# Mutating a minibinder against a thioredoxin-like protein

The target was a thioredoxin-like fold domain-containing protein from Bacteroidota.

Target sequence: MTTMTIKVLLESNCSGCKATLNAIREAAAHAESITITVETIEELDEILKYNVWNLPTVIIDGKTVSVGKRLNVKQAAELINAAKKSI

Starting minibinder: SPRLASLRERFYRSSPGARGTLRAAERSVGRMSPADAARLVDLLEERITVEERDGLRSPASRARARELEQQIIAMLQQ

Predicted starting complex, target first:
């Protein structure tokens, strides 16, 4: 069974963060032949451990793939597909 | 801190993605020595000034911003 963990670093008063989270969730729901877990990280002390300046930030299986970018579903799917090729 | 309040407005206007980092800085200033707090505020001011200048469009401004970001984050992790 192939699995993937996506972490979305975000804050609650951020419209781009909400858009990116929604895009990631939608793209993950359409993925085939893989189990995807989407986690959010909102605690400031946890976010700082990733050495990231801007939010939202997307991390797939420990690799930072997007920093400070508002993603749409197509872009989220592209990131997921690229990460699948690395499994 | 009046300087930090002014910086908050500048960050919200020009660098909204960094709001979380700014909130961490506001929390940390009260726990620092006066010298460290002054240095942190100076770094934050230079960081937002670099972005206000050209929106980080040039490679030089992006490189300087990254250098400042690393120093700020390191202070916040102490």
């Amino acid at each position: 069974m192939t699995t993937m963990t996506i972490k979305v670093l975000l804050e609650s008063n951020c419209s781009g963060c909400k858009a990116t989270l929604n895009a990631i969730r939608e793209a993950a729901a359409h993925a085939e032949s893989i189990t995807i877990t989407v986690e959010t990280i909102e605690e400031l002390d946890e976010i700082l451990k990733y050495n990231v300046w801007n939010l939202p930030t997307v991390i797939i299986d420990g690799k930072t793939v997007s920093v400070g970018k508002r993603l749409n579903v197509k872009q989220a799917a592209e990131l997921i597909n690229a990460a699948k090729k690395s499994i | 801190s009046p300087r930090l309040a002014s910086l908050r407005e500048r960050f919200y206007r020009s660098s909204p993605g960094a709001r979380g980092t700014l909130r961490a800085a506001e929390r940390s200033v009260g726990r620092m020595s006066p010298a460290d707090a002054a240095r942190l505020v100076d770094l934050l001011e230079e960081r937002i000034t670099v972005e206000e200048r050209d929106g980080l469009r040039s490679p030089a401004s992006r490189a300087r911003a990254r250098e400042l970001e690393q120093q700020i984050i390191a202070m916040l992790q102490q």

All structures and binding outcomes here were computed, not measured in a laboratory.

## Round 1: Ile72Met

Binder Ile72, in helix 4, packed against target Trp53. The way I saw it, Ile72Met was a predicted loss for binding. The variant had no reliable placement on the target, perhaps because flexible methionine supported the indole ring less well than branched isoleucine.

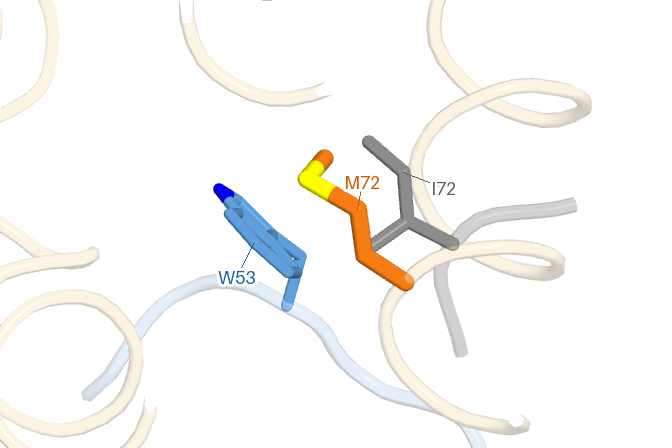
Ile72Met beside target Trp53, with the old side chain gray, the new one orange and target residues blue. In every panel, a dashed line is a polar contact in that particular model; the text goes by what most predictions agree on, which may be fewer bonds.

## Round 2: Gly20Pro/Thr21His/Glu69Gln

In binder helix 2, Gly20 grazed target Glu11 and Leu44, while Thr21 packed against target Trp53 and hydrogen-bonded to its backbone. Binder Glu69, in helix 4, also touched Trp53. Compared with the best design so far, still the original, the triple mutant lost predicted affinity. No convincing complex emerged, and I could not single out a cause.

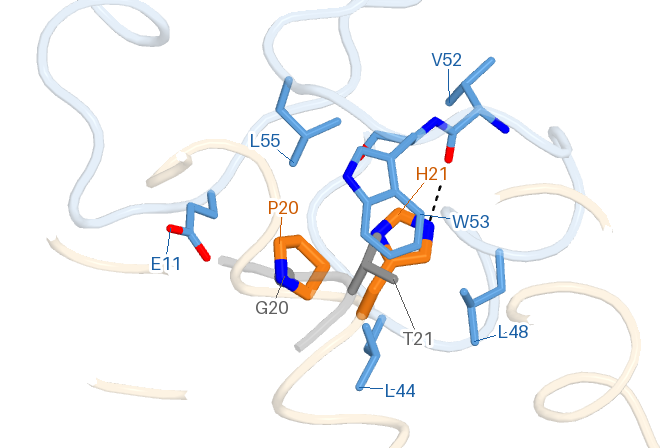
Thr21His and Gly20Pro with target Glu11, Leu44 and Trp53.

## Round 3: Ala18Met

Binder Ala18, in the loop before helix 2, rested on target Trp53 and made a backbone hydrogen bond to target Asn54. With Ala18Met, the binder ended up binding far worse in the model. Its position was uncertain; I suspect the loop lay too close to the target to accommodate a long side chain.

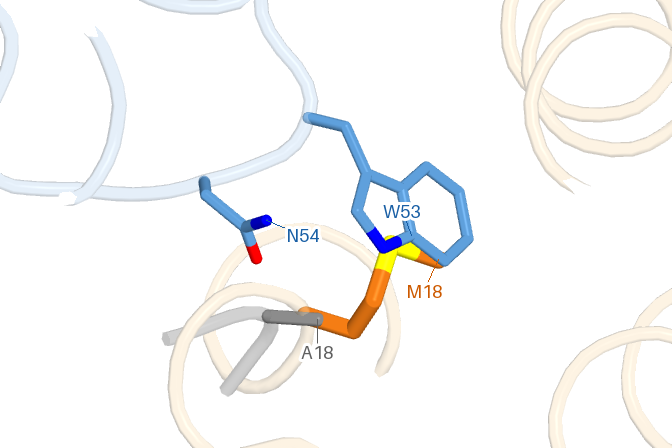
Ala18Met, laid onto the earlier pose, with target Trp53 and Asn54.

## Round 4: Gly20Pro/Arg23Lys/Glu69Gln

Binder Gly20 and Glu69 again changed, this time with Arg23, which formed a salt bridge to target Glu11. Carrying these mutations, the binder improved in predicted binding and became the best design so far.

The pose shifted. Pro20 settled against target Ile47 and Leu55, Lys23 kept the salt bridge and added packing on target Leu44, and Gln69 hydrogen-bonded to the backbone of target Trp53. Binder Phe11 and Ala18 lost their packing on Trp53. Proline plausibly supplied a rigid, nonpolar surface, and glutamine a hydrogen-bond donor that glutamate lacked, though neither was tested alone.

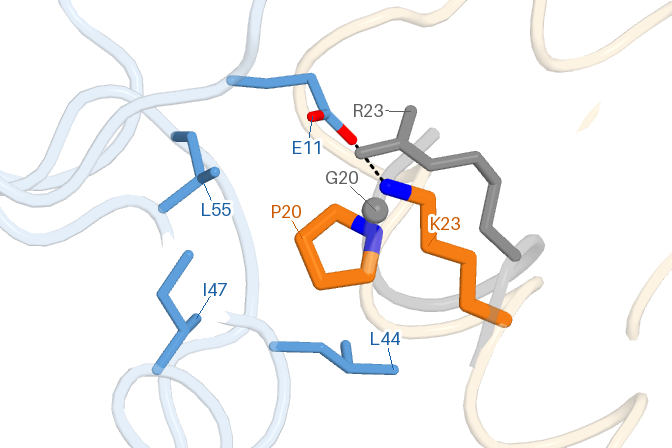
Gly20Pro and Arg23Lys with target Glu11, Leu44, Ile47 and Leu55.

## Round 5: Ala18Gly

Binder Ala18 now only brushed target Asn54. When Ala18Gly was evaluated, the computed verdict was strongly unfavorable. Gly18 hardly reached target Trp53 and Asn54, and the backbone hydrogen bond between binder Gly17 and target Leu55 disappeared. In this setting, consecutive glycines may have left the loop too loose.

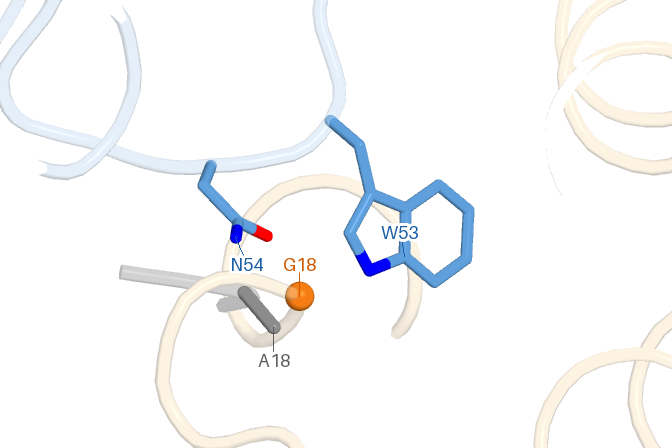
Ala18Gly with target Trp53 and Asn54.

## Round 6: Gly17His/Arg19Asn/Leu56Asn

Among these binder loop residues, Gly17 bonded to the backbone of target Leu55, Arg19 touched target Glu11 and Ser12, and Leu56 skimmed target Asn54. To my eye, the set was a non-event for predicted binding, and it was not kept.

In a shifted pose, His17 met target Gly68, Asn19 hydrogen-bonded to the backbone of target Trp53, and binder Ala18 took over the Leu55 bond. Asn56 made no lasting contact. Losses elsewhere, including binder Lys23 against target Leu44, apparently offset the gains.

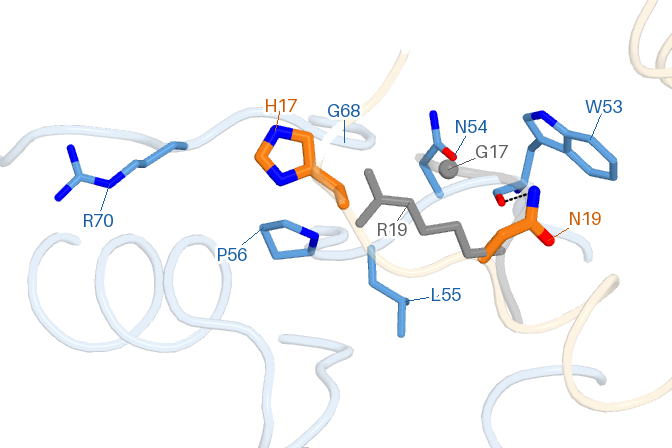
Arg19Asn and Gly17His, with the old binder laid onto the new pose, near target Trp53, Leu55 and Gly68.

## Round 7: Pro16Gly/Asp42Ala/Gln69Ala

Binder Pro16 leaned on target Cys14, binder Asp42 had no stable contact, and binder Gln69 packed and hydrogen-bonded with target Trp53. Against the best design so far, this variant showed a large drop in predicted affinity. It could not be placed with confidence. A floppier loop and the missing glutamine amide could both have contributed.

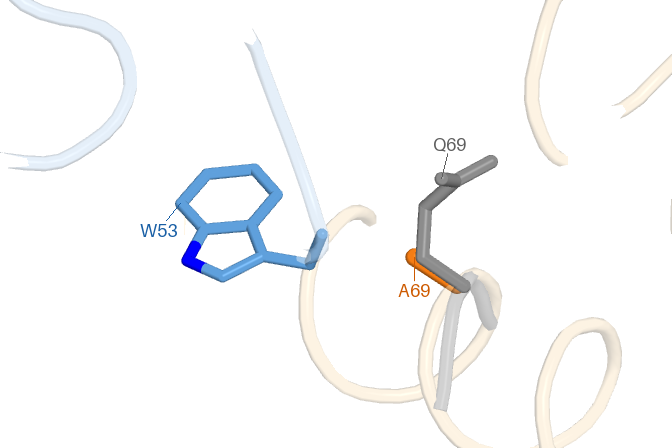
Gln69Ala, laid onto the earlier pose, with target Trp53.

## Round 8: Arg66Lys

Binder Arg66, in helix 4, lay against target Trp53. As for Arg66Lys, the binder came out binding better in the model, and the mutation was carried forward. Lysine kept the positive charge and touched the same ring, so the contacts did not explain the gain.

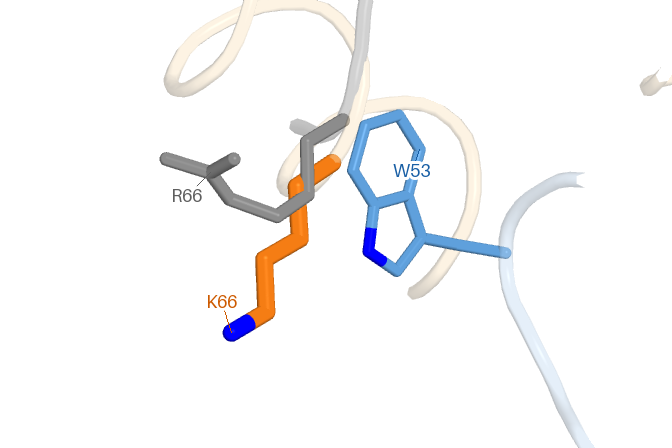
Arg66Lys beside target Trp53.

## Round 9: Ala18Gly

Binder Ala18, still at the edge of target Asn54, was mutated again with Lys66 present. Carrying Ala18Gly, the binder was severely impaired in predicted binding. This time no dependable pose was found, which fitted the idea that glycine alone loosened the loop.

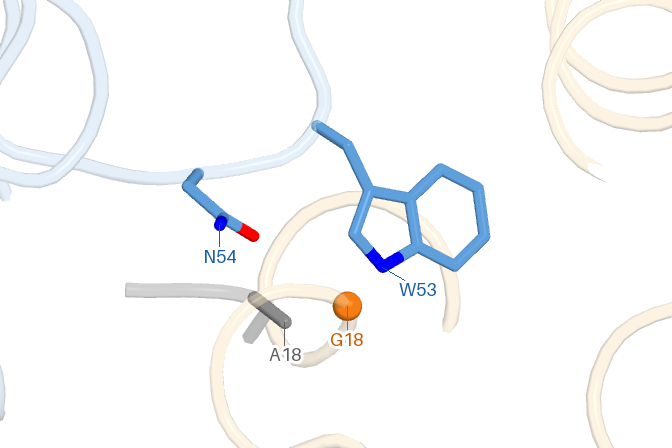
Ala18Gly near target Trp53 and Asn54.

## Round 10: Thr21His

Binder Thr21 no longer made any steady contact with the target. Thr21His was assessed alone, and the prediction was strongly unfavorable. The complex was poorly defined; perhaps the larger ring did not fit with the neighboring loop as it stood.

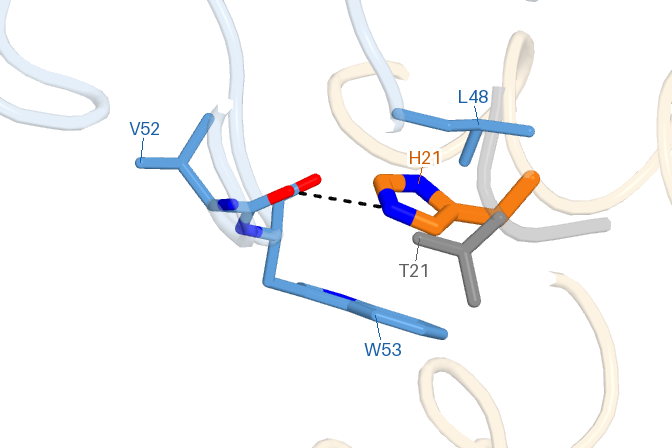
Thr21His with target Leu48, Val52 and Trp53.

## Round 11: Pro16Asp/Ala18Gly/Thr21His/Met75Leu

Binder Pro16 touched target Cys14 and binder Ala18 brushed target Asn54, while binder Thr21 and Met75 had no persistent partners. As I read it, the combination was a large gain for predicted binding, and it became the best design so far.

The binder repositioned. His21 packed against target Asn51, Val52 and Trp53, hydrogen-bonding to Asn51 and the Val52 backbone. Gly18 replaced Gly17 as the backbone partner of target Leu55, and binder Phe11 and Leu44 closed on Trp53. Asp16 only grazed target Ser15, and Leu75 made no steady contact.

Gly18 and His21 had each fared badly alone. My inference was that removing Pro16 and the Ala18 methyl let the loop rearrange and make room for histidine, but no individual mutation could be credited.

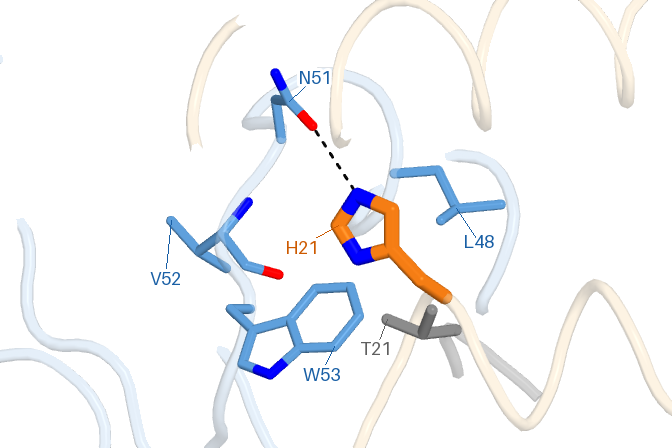
Thr21His with target Asn51, Val52 and Trp53.

## Round 12: Ala24Leu

Binder Ala24, in helix 2, packed against target Leu48. Compared with the best design so far, Ala24Leu lowered predicted affinity. Leucine still touched Leu48, but binder His21 lost its hydrogen bond to target Asn51 and binder Phe11 left target Trp53. The extra bulk probably nudged the helix aside, and new polar contacts from binder Tyr12 and Asp16 did not compensate.

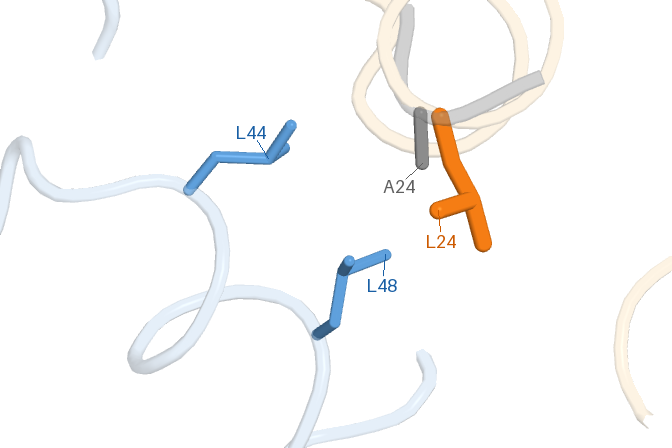
Ala24Leu with target Leu44 and Leu48.

## Round 13: Arg19Gln/Lys23Arg/Glu51Lys/Ile72Leu

Binder Arg19 and Glu51 made only glancing contacts, binder Lys23 engaged target Glu11 and Leu44, and binder Ile72 supported target Trp53. With these four mutations, the binder ended up with weaker modelled binding.

Gln19 gained a hydrogen bond to the Trp53 backbone and Arg23 preserved lysine's contacts, but Lys51 had no steady partner, Leu72 scarcely reached Trp53 and Phe11 lost it. Poorer packing around that ring was a plausible cause, echoing round 1.

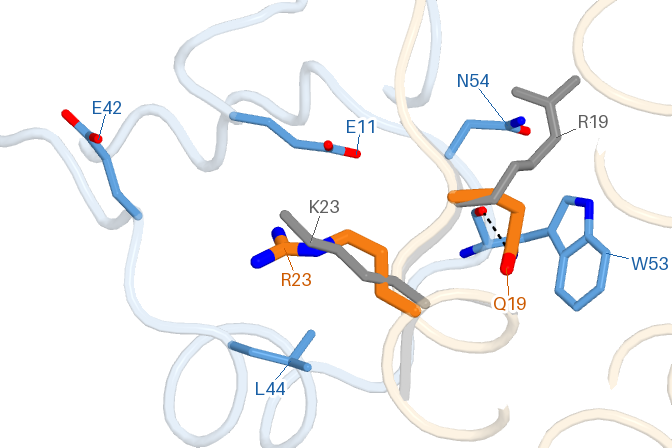
Lys23Arg and Arg19Gln with target Glu11, Leu44 and Trp53.

## Round 14: Gln69Glu

Binder Gln69 now hydrogen-bonded to the backbone of target Asn51 while packing on target Trp53. Carrying Gln69Glu, the binder was impaired in predicted binding. Glutamate retained the packing but lost the bond, and binder His21 lost its own bond to Asn51. The likely reason was that a carboxylate, unlike an amide, cannot donate to a backbone carbonyl.

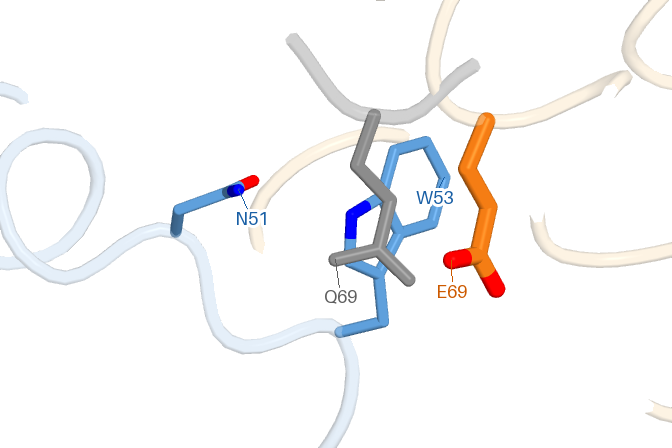
Gln69Glu with target Asn51 and Trp53.

## Round 15: Glu51Ala/Lys66Glu/Gln69Ser

Binder Glu51 skimmed target Trp53, binder Lys66 had by now no regular contact, and binder Gln69 linked target Asn51 and Trp53. The computed call on this trio was strongly unfavorable.

Ser69 touched Trp53 without bonding to Asn51, and neither Ala51 nor Glu66 engaged the target. The pose moved, separating binder Gly18 from target Leu55 and binder Pro20 from target Ile47. Serine was probably too short, though the charge changes may also have mattered.

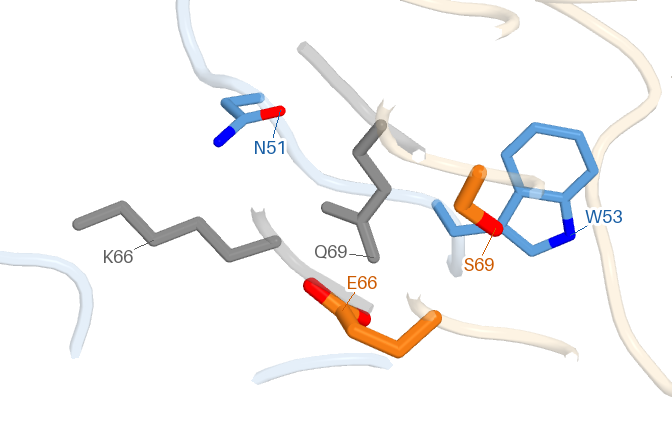
Gln69Ser and Lys66Glu with target Asn51 and Trp53.

## Round 16: Arg19Gly/Pro20Tyr/Arg47Glu/Gln69Arg

Binder Arg19 was peripheral, binder Pro20 nestled against target Ile47, Asn54 and Leu55, and binder Arg47 and Gln69 flanked target Trp53. I saw this set as a large loss for predicted binding.

Tyr20 spread across target Leu44, Ile47, Leu48 and Leu55, and Glu47 and Arg69 still touched Trp53, while Gly19 had no steady contact. However, the pose shifted, and binder Gly18, His21 and residue 69 each lost a hydrogen bond. Broader nonpolar contact seemingly could not make up for them.

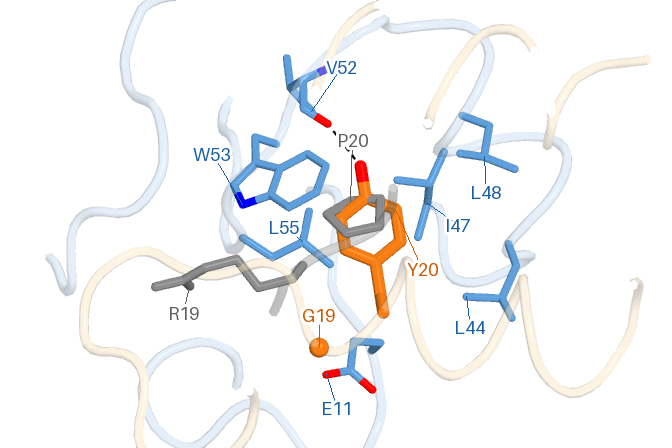
Pro20Tyr and Arg19Gly with target Leu44, Ile47, Leu48 and Leu55.

## Round 17: Gly17Leu/Lys23Glu/Lys66Ala

Binder Gly17 lightly touched target Cys14 and Leu55, binder Lys23 paired with target Glu11, and binder Lys66 had no lasting partner. Relative to the best design so far, this variant lost much of its predicted affinity. No trustworthy pose remained. Glu23 could have repelled Glu11, and Leu17 could have crowded the loop.

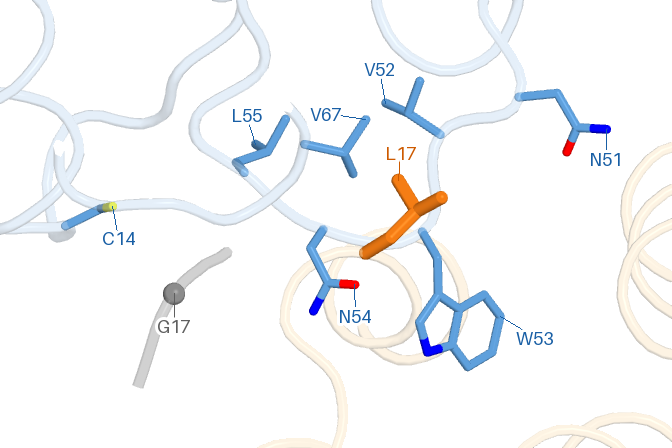
Gly17Leu, laid onto the earlier pose, near target Cys14 and Leu55.

## What this target wants

The best design overall came from round 11 and combined Pro16Asp/Ala18Gly/Gly20Pro/Thr21His/Arg23Lys/Arg66Lys/Glu69Gln/Met75Leu. It was predicted to bind far better than the original, with a confidently modelled interface.

Final minibinder: SPRLASLRERFYRSSDGGRPHLKAAERSVGRMSPADAARLVDLLEERITVEERDGLRSPASRARAKELQQQIIALLQQ

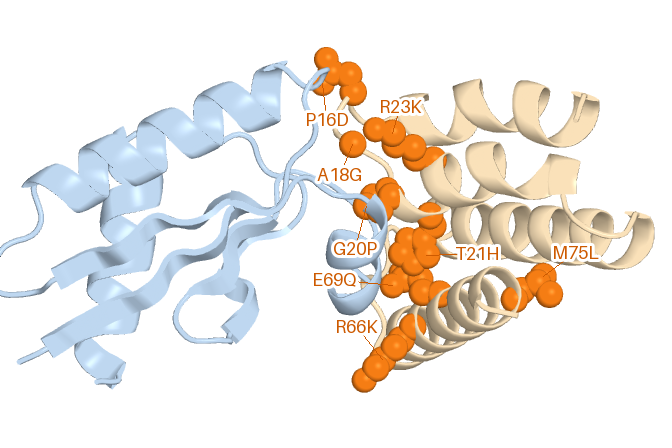
The final complex, with the target pale blue, the binder pale orange and side chains that differ from the start as orange spheres.

The predictions favored enclosing target Trp53 with binder Phe11, His21, Leu44, Arg47, Gln69 and Ile72; isoleucine did better than methionine at 72. They also favored hydrogen bonds along the target's Asn51–Leu55 loop, from the Gly18 backbone, the His21 ring and the Gln69 amide. Gly18 and His21 appeared in an improved design only together, alongside Asp16 and Leu75.

Against target Ile47 and Leu48, the favored binder residues were nonpolar: compact Pro20 and Ala24, along with Ile73. Positive charges at binder Lys23 and Arg27 complemented target Glu11 and Asp45. The predictions argued against bulk at binder positions 18 and 24 and against glutamate at 69. Less certainly, since other mutations came with them, they also disfavored tyrosine at 20 and a negative charge at 23.